# Nanobody substitutions against the ribosomal RNA accumulation protein YceD

Target, YceD from Cellvibrionales (possibly a single domain): MALPTLVDPRKLANQGIVLEGHFEAKHLPRLALAVESIESPLATLIKFEVDEVGAKVVNGSFEIAVLAICQRCLEPVRVELVADIAAQIIWSEDQIGKVSGDREPWIVGDKMVDLSSMLEDEVLLALPLVNYHEQGSCTGDTFLSQDEPGSEERDDEVVADNPFNILAQLKK

Starting nanobody: QVQLVESGGGLVQAEGSLRLSCLVSGDASSLFLMGWYRQAPGKQREFVARIIIGYPPEYADSVRGRFTISKDNSKKTLYLQMGSLQPEDTAVYYCRLLFFGEYWGQGTQVTVSS

The two are predicted to dock like this:
């Protein structure tokens, strides 16, 4: 089910609303500029609520698939991105210090806001800085395999133990 | 708490068929986003199929036309109907649910003999 684009996040939190659904790529223009292509809708399940100390928060998770560029072979690689959403609704930037350390601030004034833009922020924060095919899977690896497997062996359990290159899973 | 239990795997000859099931138990109020993944020996886990409510089912290219994903909300069960099985489909198949976190089953083995 398609998600609402414009929401009143504080009203949703006061009501304890759960939203589930997706946004098509056309609602994610900043992500579209950050990756080669968006390969799936942004699917999400989120709950707006008021916590024990009265903070208005958003909890949930999202999934989206994108096509990024492998930094080894410079060919496209599919990245399936799954992450938790943990945000706290605040009035202004000067309240960022009041946000719990495990939450992202969501600055919301007295107007309705664009939900897809907020979720796009969450996706962009979770996107790895560099991406790689699994070791040995690059089309360019044919040349490297012919010359020497020792082009910076990072792990001797190539595909068996770690399906993704450690650099392709860099986190902030 | 939510748990996923796969069943329906086994040994089958090439060109054969199997139907996998994944029972969702616990307090999952929505089966919004579920899918199947598989992992062959020595390979990384790969996407097979997924259902997102309100969106057409998605399939990996390697299985499109041969596999069909479906679910029965009343039974809280996800299915994978696998047809025209080939030896390269041999893997442990995992069920997955996204519901305020990511949940995985323990997997069911599918072995396709030549």
């Amino acid at each position: 089910m398609a998600l609402p684009t414009l929401v009143d996040p504080r009203k949703l939190a006061n009501q304890g609303i759960v939203l589930e659904g997706h946004f098509e790529a056309k609602h994610l223009p900043r992500l579209a500029l950050a990756v080669e292509s968006i390969e799936s809708p942004l699917a999400t399940l989120i709950k707006f609520e008021v916590d024990e100390v009265g903070a208005k928060v958003v909890n949930g998770s999202f999934e989206i698939a994108v096509l990024a560029i492998c930094q080894r072979c410079l060919e496209p690689v599919r990245v399936e991105l799954v992450a938790d959403i943990a945000a706290q609704i605040i009035w202004s930037e000067d309240q960022i210090g009041k946000v719990s350390g495990d939450r992202e601030p969501w600055i919301v004034g007295d107007k309705m806001v664009d939900l897809s833009s907020m979720l796009e922020d969450e996706v962009l924060l979770a996107l790895p800085l560099v991406n790689y095919h699994e070791q040995g899977s690059c089309t360019g690896d044919t040349f490297l395999s012919q010359d020497e497997p020792g082009s910076e062996e990072r792990d001797d359990e190539v595909v068996a133990d770690n399906p993704f290159n450690i650099l392709a899973q860099l986190k902030k | 708490q939510v748990q996923l239990v796969e069943s329906g795997g086994g040994l089958v000859q090439a060109e054969g068929s199997l139907r996998l099931s994944c029972l969702v138990s616990g307090d999952a109020s929505s089966l919004f986003l579920m899918g199947w993944y598989r992992q062959a020996p020595g390979k990384q886990r790969e996407f097979v199929a997924r259902i997102i409510i309100g969106y057409p089912p998605e399939y990996a290219d390697s299985v499109r036309g041969r596999f069909t994903i479906s679910k029965d909300n009343s039974k809280k069960t996800l299915y994978l109907q696998m047809g025209s099985l080939q030896p390269e489909d041999t893997a442990v198949y995992y069920c997955r649910l996204l519901f305020f976190g990511e949940y995985w089953g323990q997997g069911t083995q599918v072995t396709v003999s030549s």

The site is mostly β-strand, with hydrophobic target residues (V18, L45, I46, V82) near acidic ones (E20, E63, E80) and a basic R78. Residues are numbered sequentially along each chain, without an antibody scheme. Every structure and binding effect here comes from computation rather than experiment. The starting nanobody is the first lead.

## Y55F and F100V

Problem: Can Y to F at position 55 with F to V at position 100 be regarded as beneficial for predicted binding?

Solution: No, it is highly detrimental, and no reliable pose emerges. In the lead, CDR2's Y55 rests on target H22 and P41, while CDR3's F100 covers target V18, L45, I46, K47 and G60. Valine is probably too small for that patch.

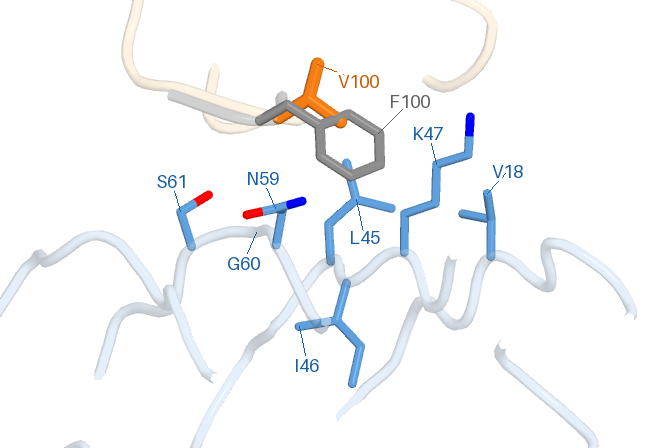
F to V at position 100 on the lead's pose, near target V18 and L45, with the old side chain gray, the new orange and target residues blue. In every panel, a dashed line is a polar contact in that particular model; the text follows the consensus of the predictions, so the two can differ.

## Y55N and F100D

Problem: How does Y to N at position 55 with F to D at position 100 rank against the current lead in predicted binding?

Solution: Far below it, with no dependable pose. Both aromatic rings disappear, and burying aspartate against the target's hydrophobic patch would likely be costly.

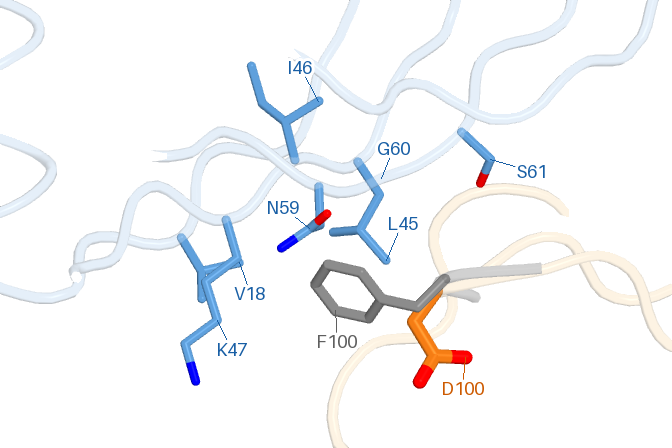
F to D at position 100 on the lead's pose, near target V18, L45 and I46.

## R96E and F99M

Problem: Is the variant with R to E at position 96 and F to M at position 99 predicted to bind less or more avidly than the current lead?

Solution: Much less avidly, and its placement is uncertain. In the lead's CDR3, R96 forms a salt bridge with target E63 and F99 lies against target L45. Reversing the charge plausibly turns attraction into repulsion.

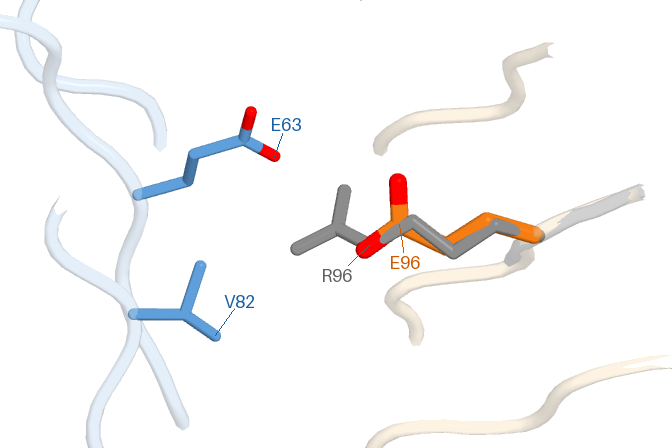
R to E at position 96 on the lead's pose, near target E63 and V82.

## G54Q and R96K

Problem: Does G to Q at position 54 with R to K at position 96 retain less predicted affinity than the current lead?

Solution: Yes, less. CDR2's G54 only grazes target M1 and H22, and glutamine finds no stable partner. The pose shifts: K96 pairs with target E20 instead of E63, while binder F32 leaves target E20 and G21, and F100 leaves V18. Positive charge alone may not preserve arginine's geometry.

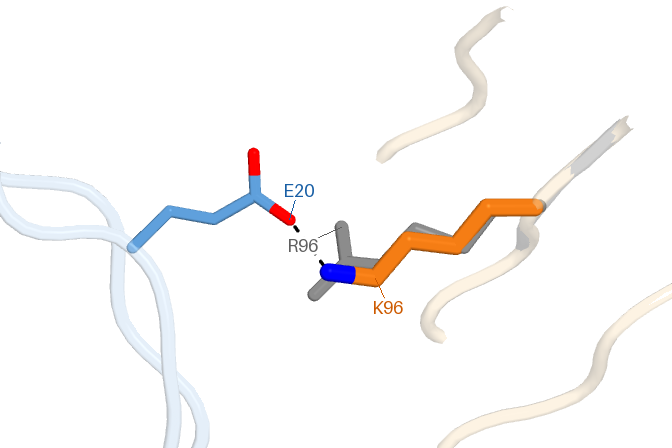
R to K at position 96 near target E20, with the old binder laid onto the new pose.

## S30D and E102S

Problem: Is S to D at position 30 with E to S at position 102 predicted to benefit binding?

Solution: No, it is detrimental. CDR1's S30 hydrogen-bonds to target E20, whereas aspartate puts like charges together. That may outweigh new hydrogen bonds from Y55 to target H22 and E24, and a backbone bond from CDR3's S102 to target D84.

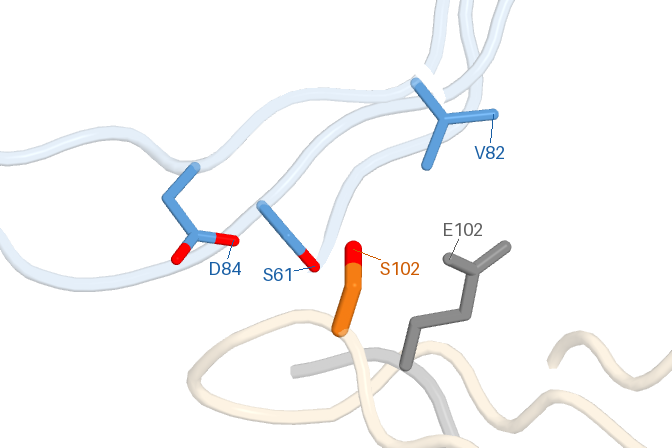
E to S at position 102, near target S61, V82 and D84.

## F100Y and G101R

Problem: Where does F to Y at position 100 with G to R at position 101 rank in predicted binding?

Solution: Far below the current lead, without a trustworthy pose. G101 makes a backbone hydrogen bond to target S61. Arginine could crowd that approach, or tyrosine's hydroxyl could suit the hydrophobic patch poorly.

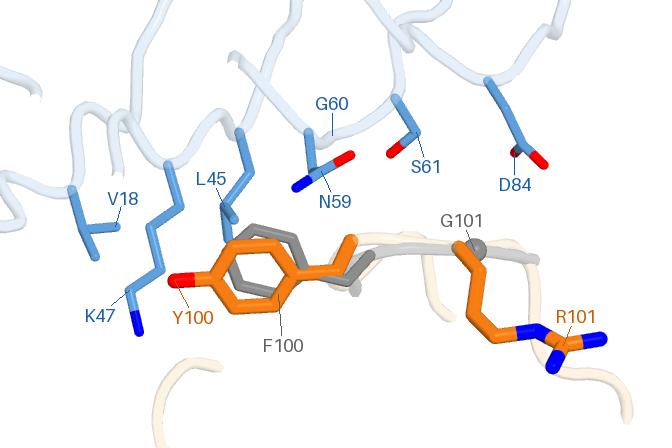
F to Y at position 100 and G to R at position 101, near target L45 and S61.

## S30H and E102Y

Problem: Should S to H at position 30 with E to Y at position 102 bind less or more avidly in the model?

Solution: Much less avidly, and no pose is credible. Rings replace the serine bonded to target E20 and a glutamate that skims target V82. Either might fit badly.

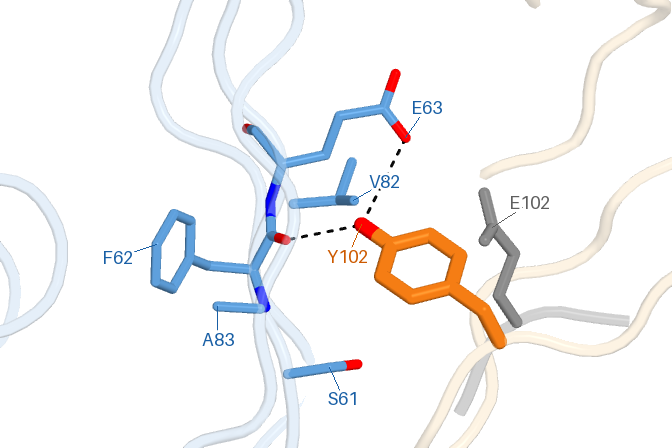
E to Y at position 102, near target S61, E63 and V82.

## E58R and L98H

Problem: Does E to R at position 58 with L to H at position 98 retain less predicted affinity?

Solution: Yes, far less, with the pose unresolved. CDR2's E58 brushes target E39 and S40, and arginine there might repel nearby target R78. Histidine also brings polarity where CDR3's L98 nestles against target S61 and F62.

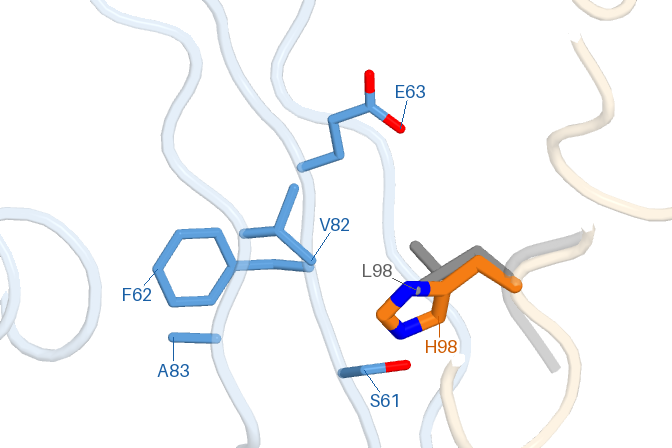
L to H at position 98 on the lead's pose, near target S61 and F62.

## G54S and L98V

Problem: Can G to S at position 54 with L to V at position 98 be considered beneficial for modelled binding?

Solution: No, it is detrimental. S54 gains packing and a hydrogen bond to the backbone of target M1, but the shorter V98 hardly reaches the target, and F100 loses target V18. Looser CDR3 packing probably dominates.

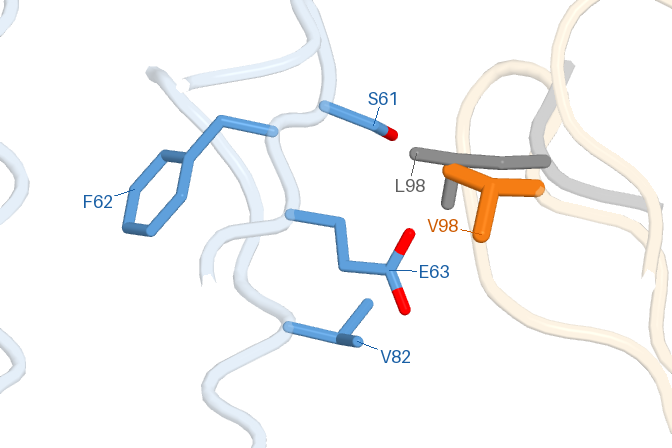
L to V at position 98, near target S61, F62 and V82.

## F32Y and Y55F

Problem: How does F to Y at position 32 with Y to F at position 55 rank in predicted binding?

Solution: Far below the current lead, with no reliable placement. CDR1's F32 sits against target E20, G21 and A43, perhaps too snugly for an added hydroxyl. Removing Y55's hydroxyl could also matter, since both variants with F55 fare badly.

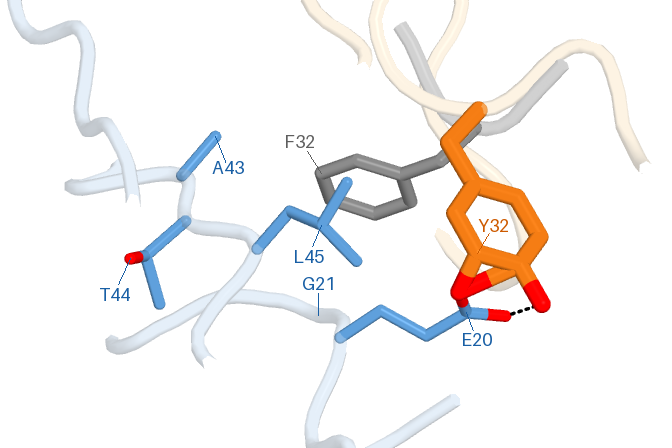
F to Y at position 32, near target E20, G21 and A43.

## F32H and E102L

Problem: Is F to H at position 32 with E to L at position 102 expected to bind less or more avidly?

Solution: Less avidly. H32 hydrogen-bonds to target E20 but gives up G21 and A43, and F100 loses target V18. New packing, including L102 against target V82, apparently does not compensate.

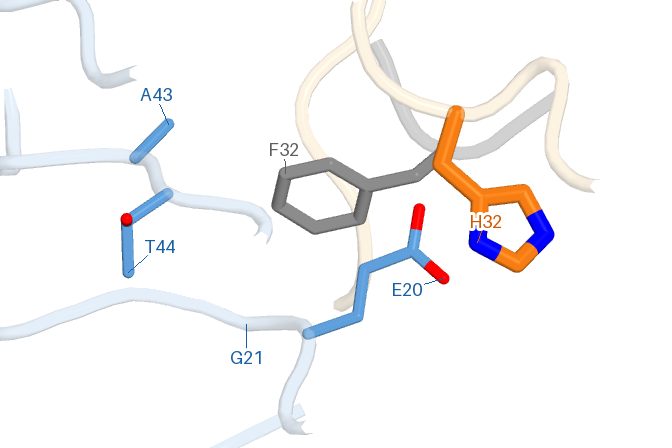
F to H at position 32, near target E20, G21 and A43.

## I52V and F100V

Problem: Does I to V at position 52 with F to V at position 100 keep less predicted affinity?

Solution: Yes, far less, and the pose is undetermined. Both substitutions shrink hydrophobic contacts, including that of CDR2's I52 with target A43. A second poor result with V100 casts suspicion on it without isolating it.

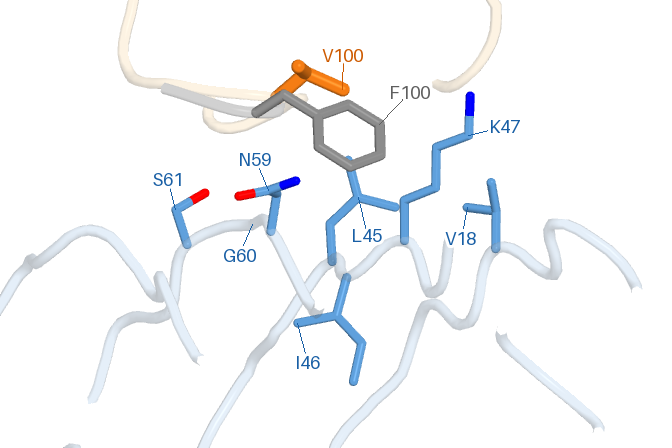
F to V at position 100 on the lead's pose, near target L45, I46 and K47.

## F100W and G101I

Problem: Is F to W at position 100 with G to I at position 101 beneficial for predicted binding?

Solution: No, it is highly detrimental, leaving no dependable pose. Tryptophan may overfill the patch around target L45, or branched isoleucine may restrict the backbone beside target S61.

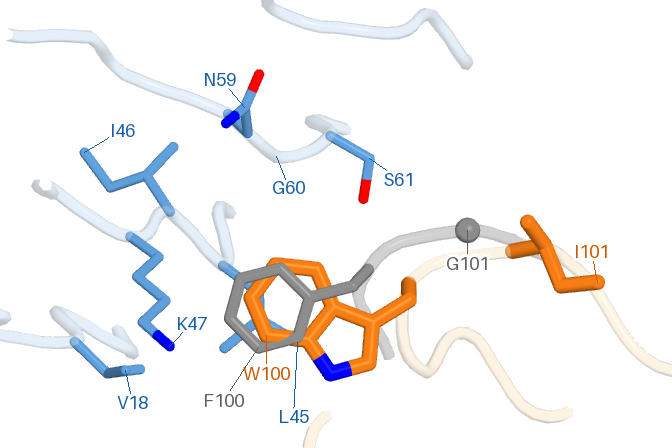
F to W at position 100 and G to I at position 101, near target L45 and S61.

## E58D and G101N

Problem: How does E to D at position 58 with G to N at position 101 rank in computed binding?

Solution: Far below the current lead. D58 gains a salt bridge to target R78, but N101 loses the backbone bond to target S61 and holds no lasting contact. Losing glycine is the likelier cause.

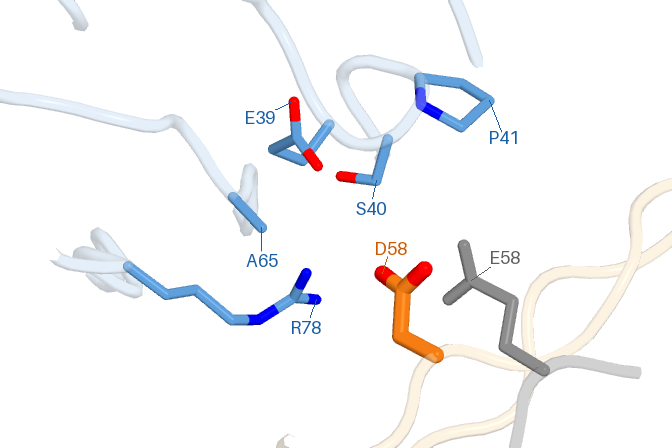
E to D at position 58, near target S40 and R78.

## F32L and E102Y

Problem: Is F to L at position 32 with E to Y at position 102 predicted to bind less or more avidly?

Solution: Much less avidly, with no convincing pose. Leucine lacks the flat ring that lies over target G21. Y102 also appears in an earlier poor variant, so either could be responsible.

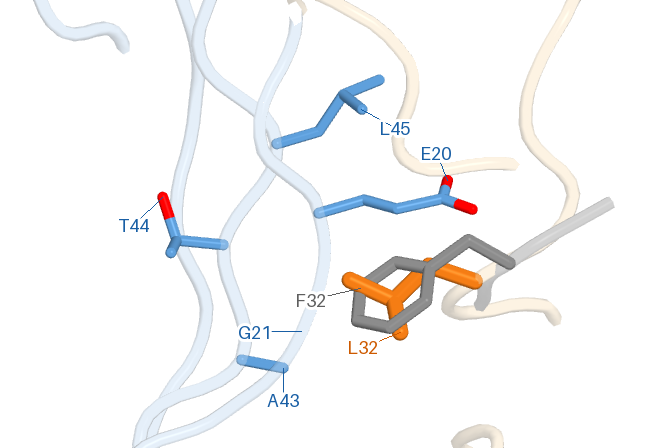
F to L at position 32, near target E20, G21 and A43.

## G54D and E58D

Problem: Does G to D at position 54 with E to D at position 58 retain less predicted affinity?

Solution: No, it holds more and becomes the current lead. Both positions go from glancing to definite contact: D54 hydrogen-bonds to the backbone of target M1, and D58 bridges to target R78, despite nearby E80. Binder I53 gains a backbone bond to target H22. G101's bond to target S61 disappears here too, so losing that bond cannot alone explain the N101 variant.

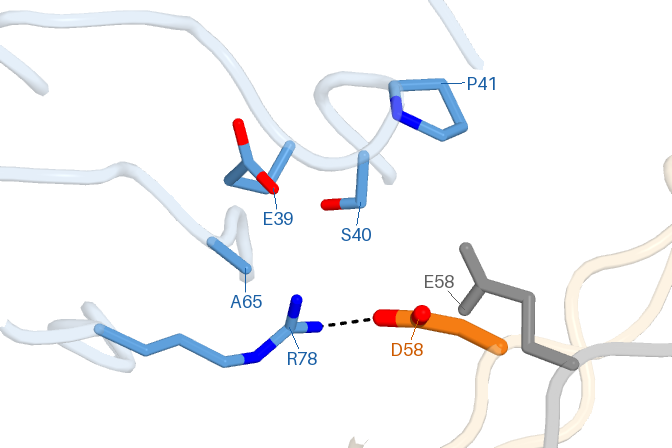
E to D at position 58, near target P41, A65 and R78.

## Y55R and L98V

Problem: Can Y to R at position 55 with L to V at position 98 be regarded as beneficial for predicted binding?

Solution: No, it falls far below the current lead. R55 gains a salt bridge to target E24 but loses tyrosine's contact with P41. V98 again scarcely meets the target, and I53's bond to target H22 is lost. The charge pair seems a poor exchange for packing.

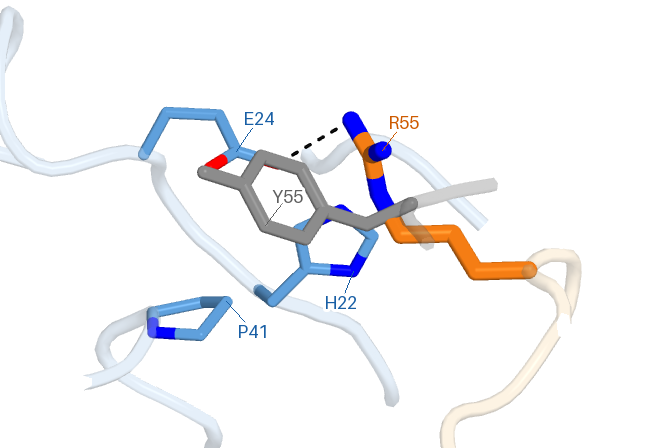
Y to R at position 55, near target H22, E24 and P41.

## I53T and E102Q

Problem: How does I to T at position 53 with E to Q at position 102 rank in predicted binding?

Solution: Above the current lead, which it replaces. Q102 settles against target V82, and removing a negative charge may suit this acidic surface. Framework Y37 and CDR2's Y55 gain hydrogen bonds to target E63 and E24, respectively. T53 gives up isoleucine's contacts with target G21 and H22, and D54 loses its bond to M1, so contacts do not show whether threonine helps.

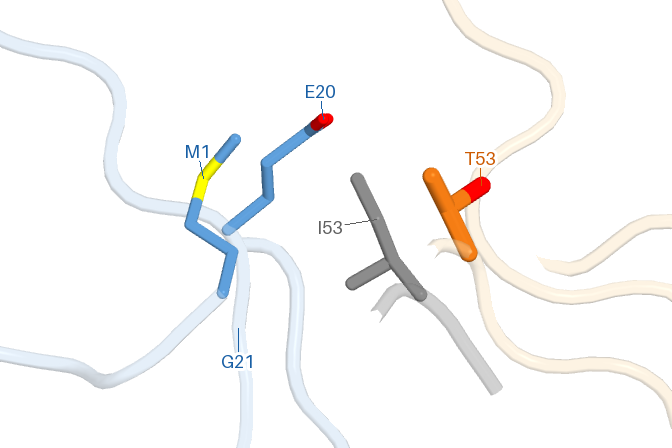
I to T at position 53, near target M1, E20 and G21.

## The resulting design

The best design carries T53, D54, D58 and Q102. It is predicted to bind far better than the start, with a confidently modelled interface.

Final nanobody: QVQLVESGGGLVQAEGSLRLSCLVSGDASSLFLMGWYRQAPGKQREFVARIITDYPPDYADSVRGRFTISKDNSKKTLYLQMGSLQPEDTAVYYCRLLFFGQYWGQGTQVTVSS

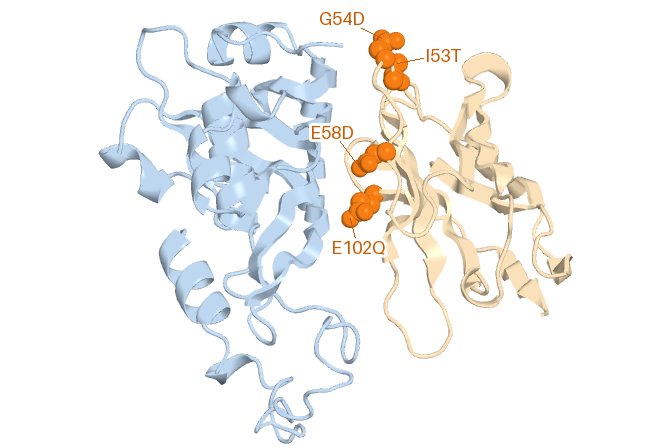
The final complex, with the target pale blue, the binder pale orange and side chains that differ from the start as orange spheres.

## What this target wants

Because substitutions come in pairs, individual preferences are inferences. The predictions favor hydrophobic packing from the binder: F100 across target V18, L45 and I46, F99 on L45, L98 against S61 and F62, F32 over G21 and A43, and I52 on A43. They also favor flexible G101 beside target S61, and Y55 against target H22, E24 and P41.

Around that packing, they favor complementary polar groups: binder R96 and R50 at target E63, S30 at E20, D58 at R78, and neutral Q102 beside V82. They disfavor resizing or adding polarity to F32, L98 or F100, replacing Y55, R96 or G101, placing tyrosine at position 102, and pointing acidic side chains at target E20 or E63.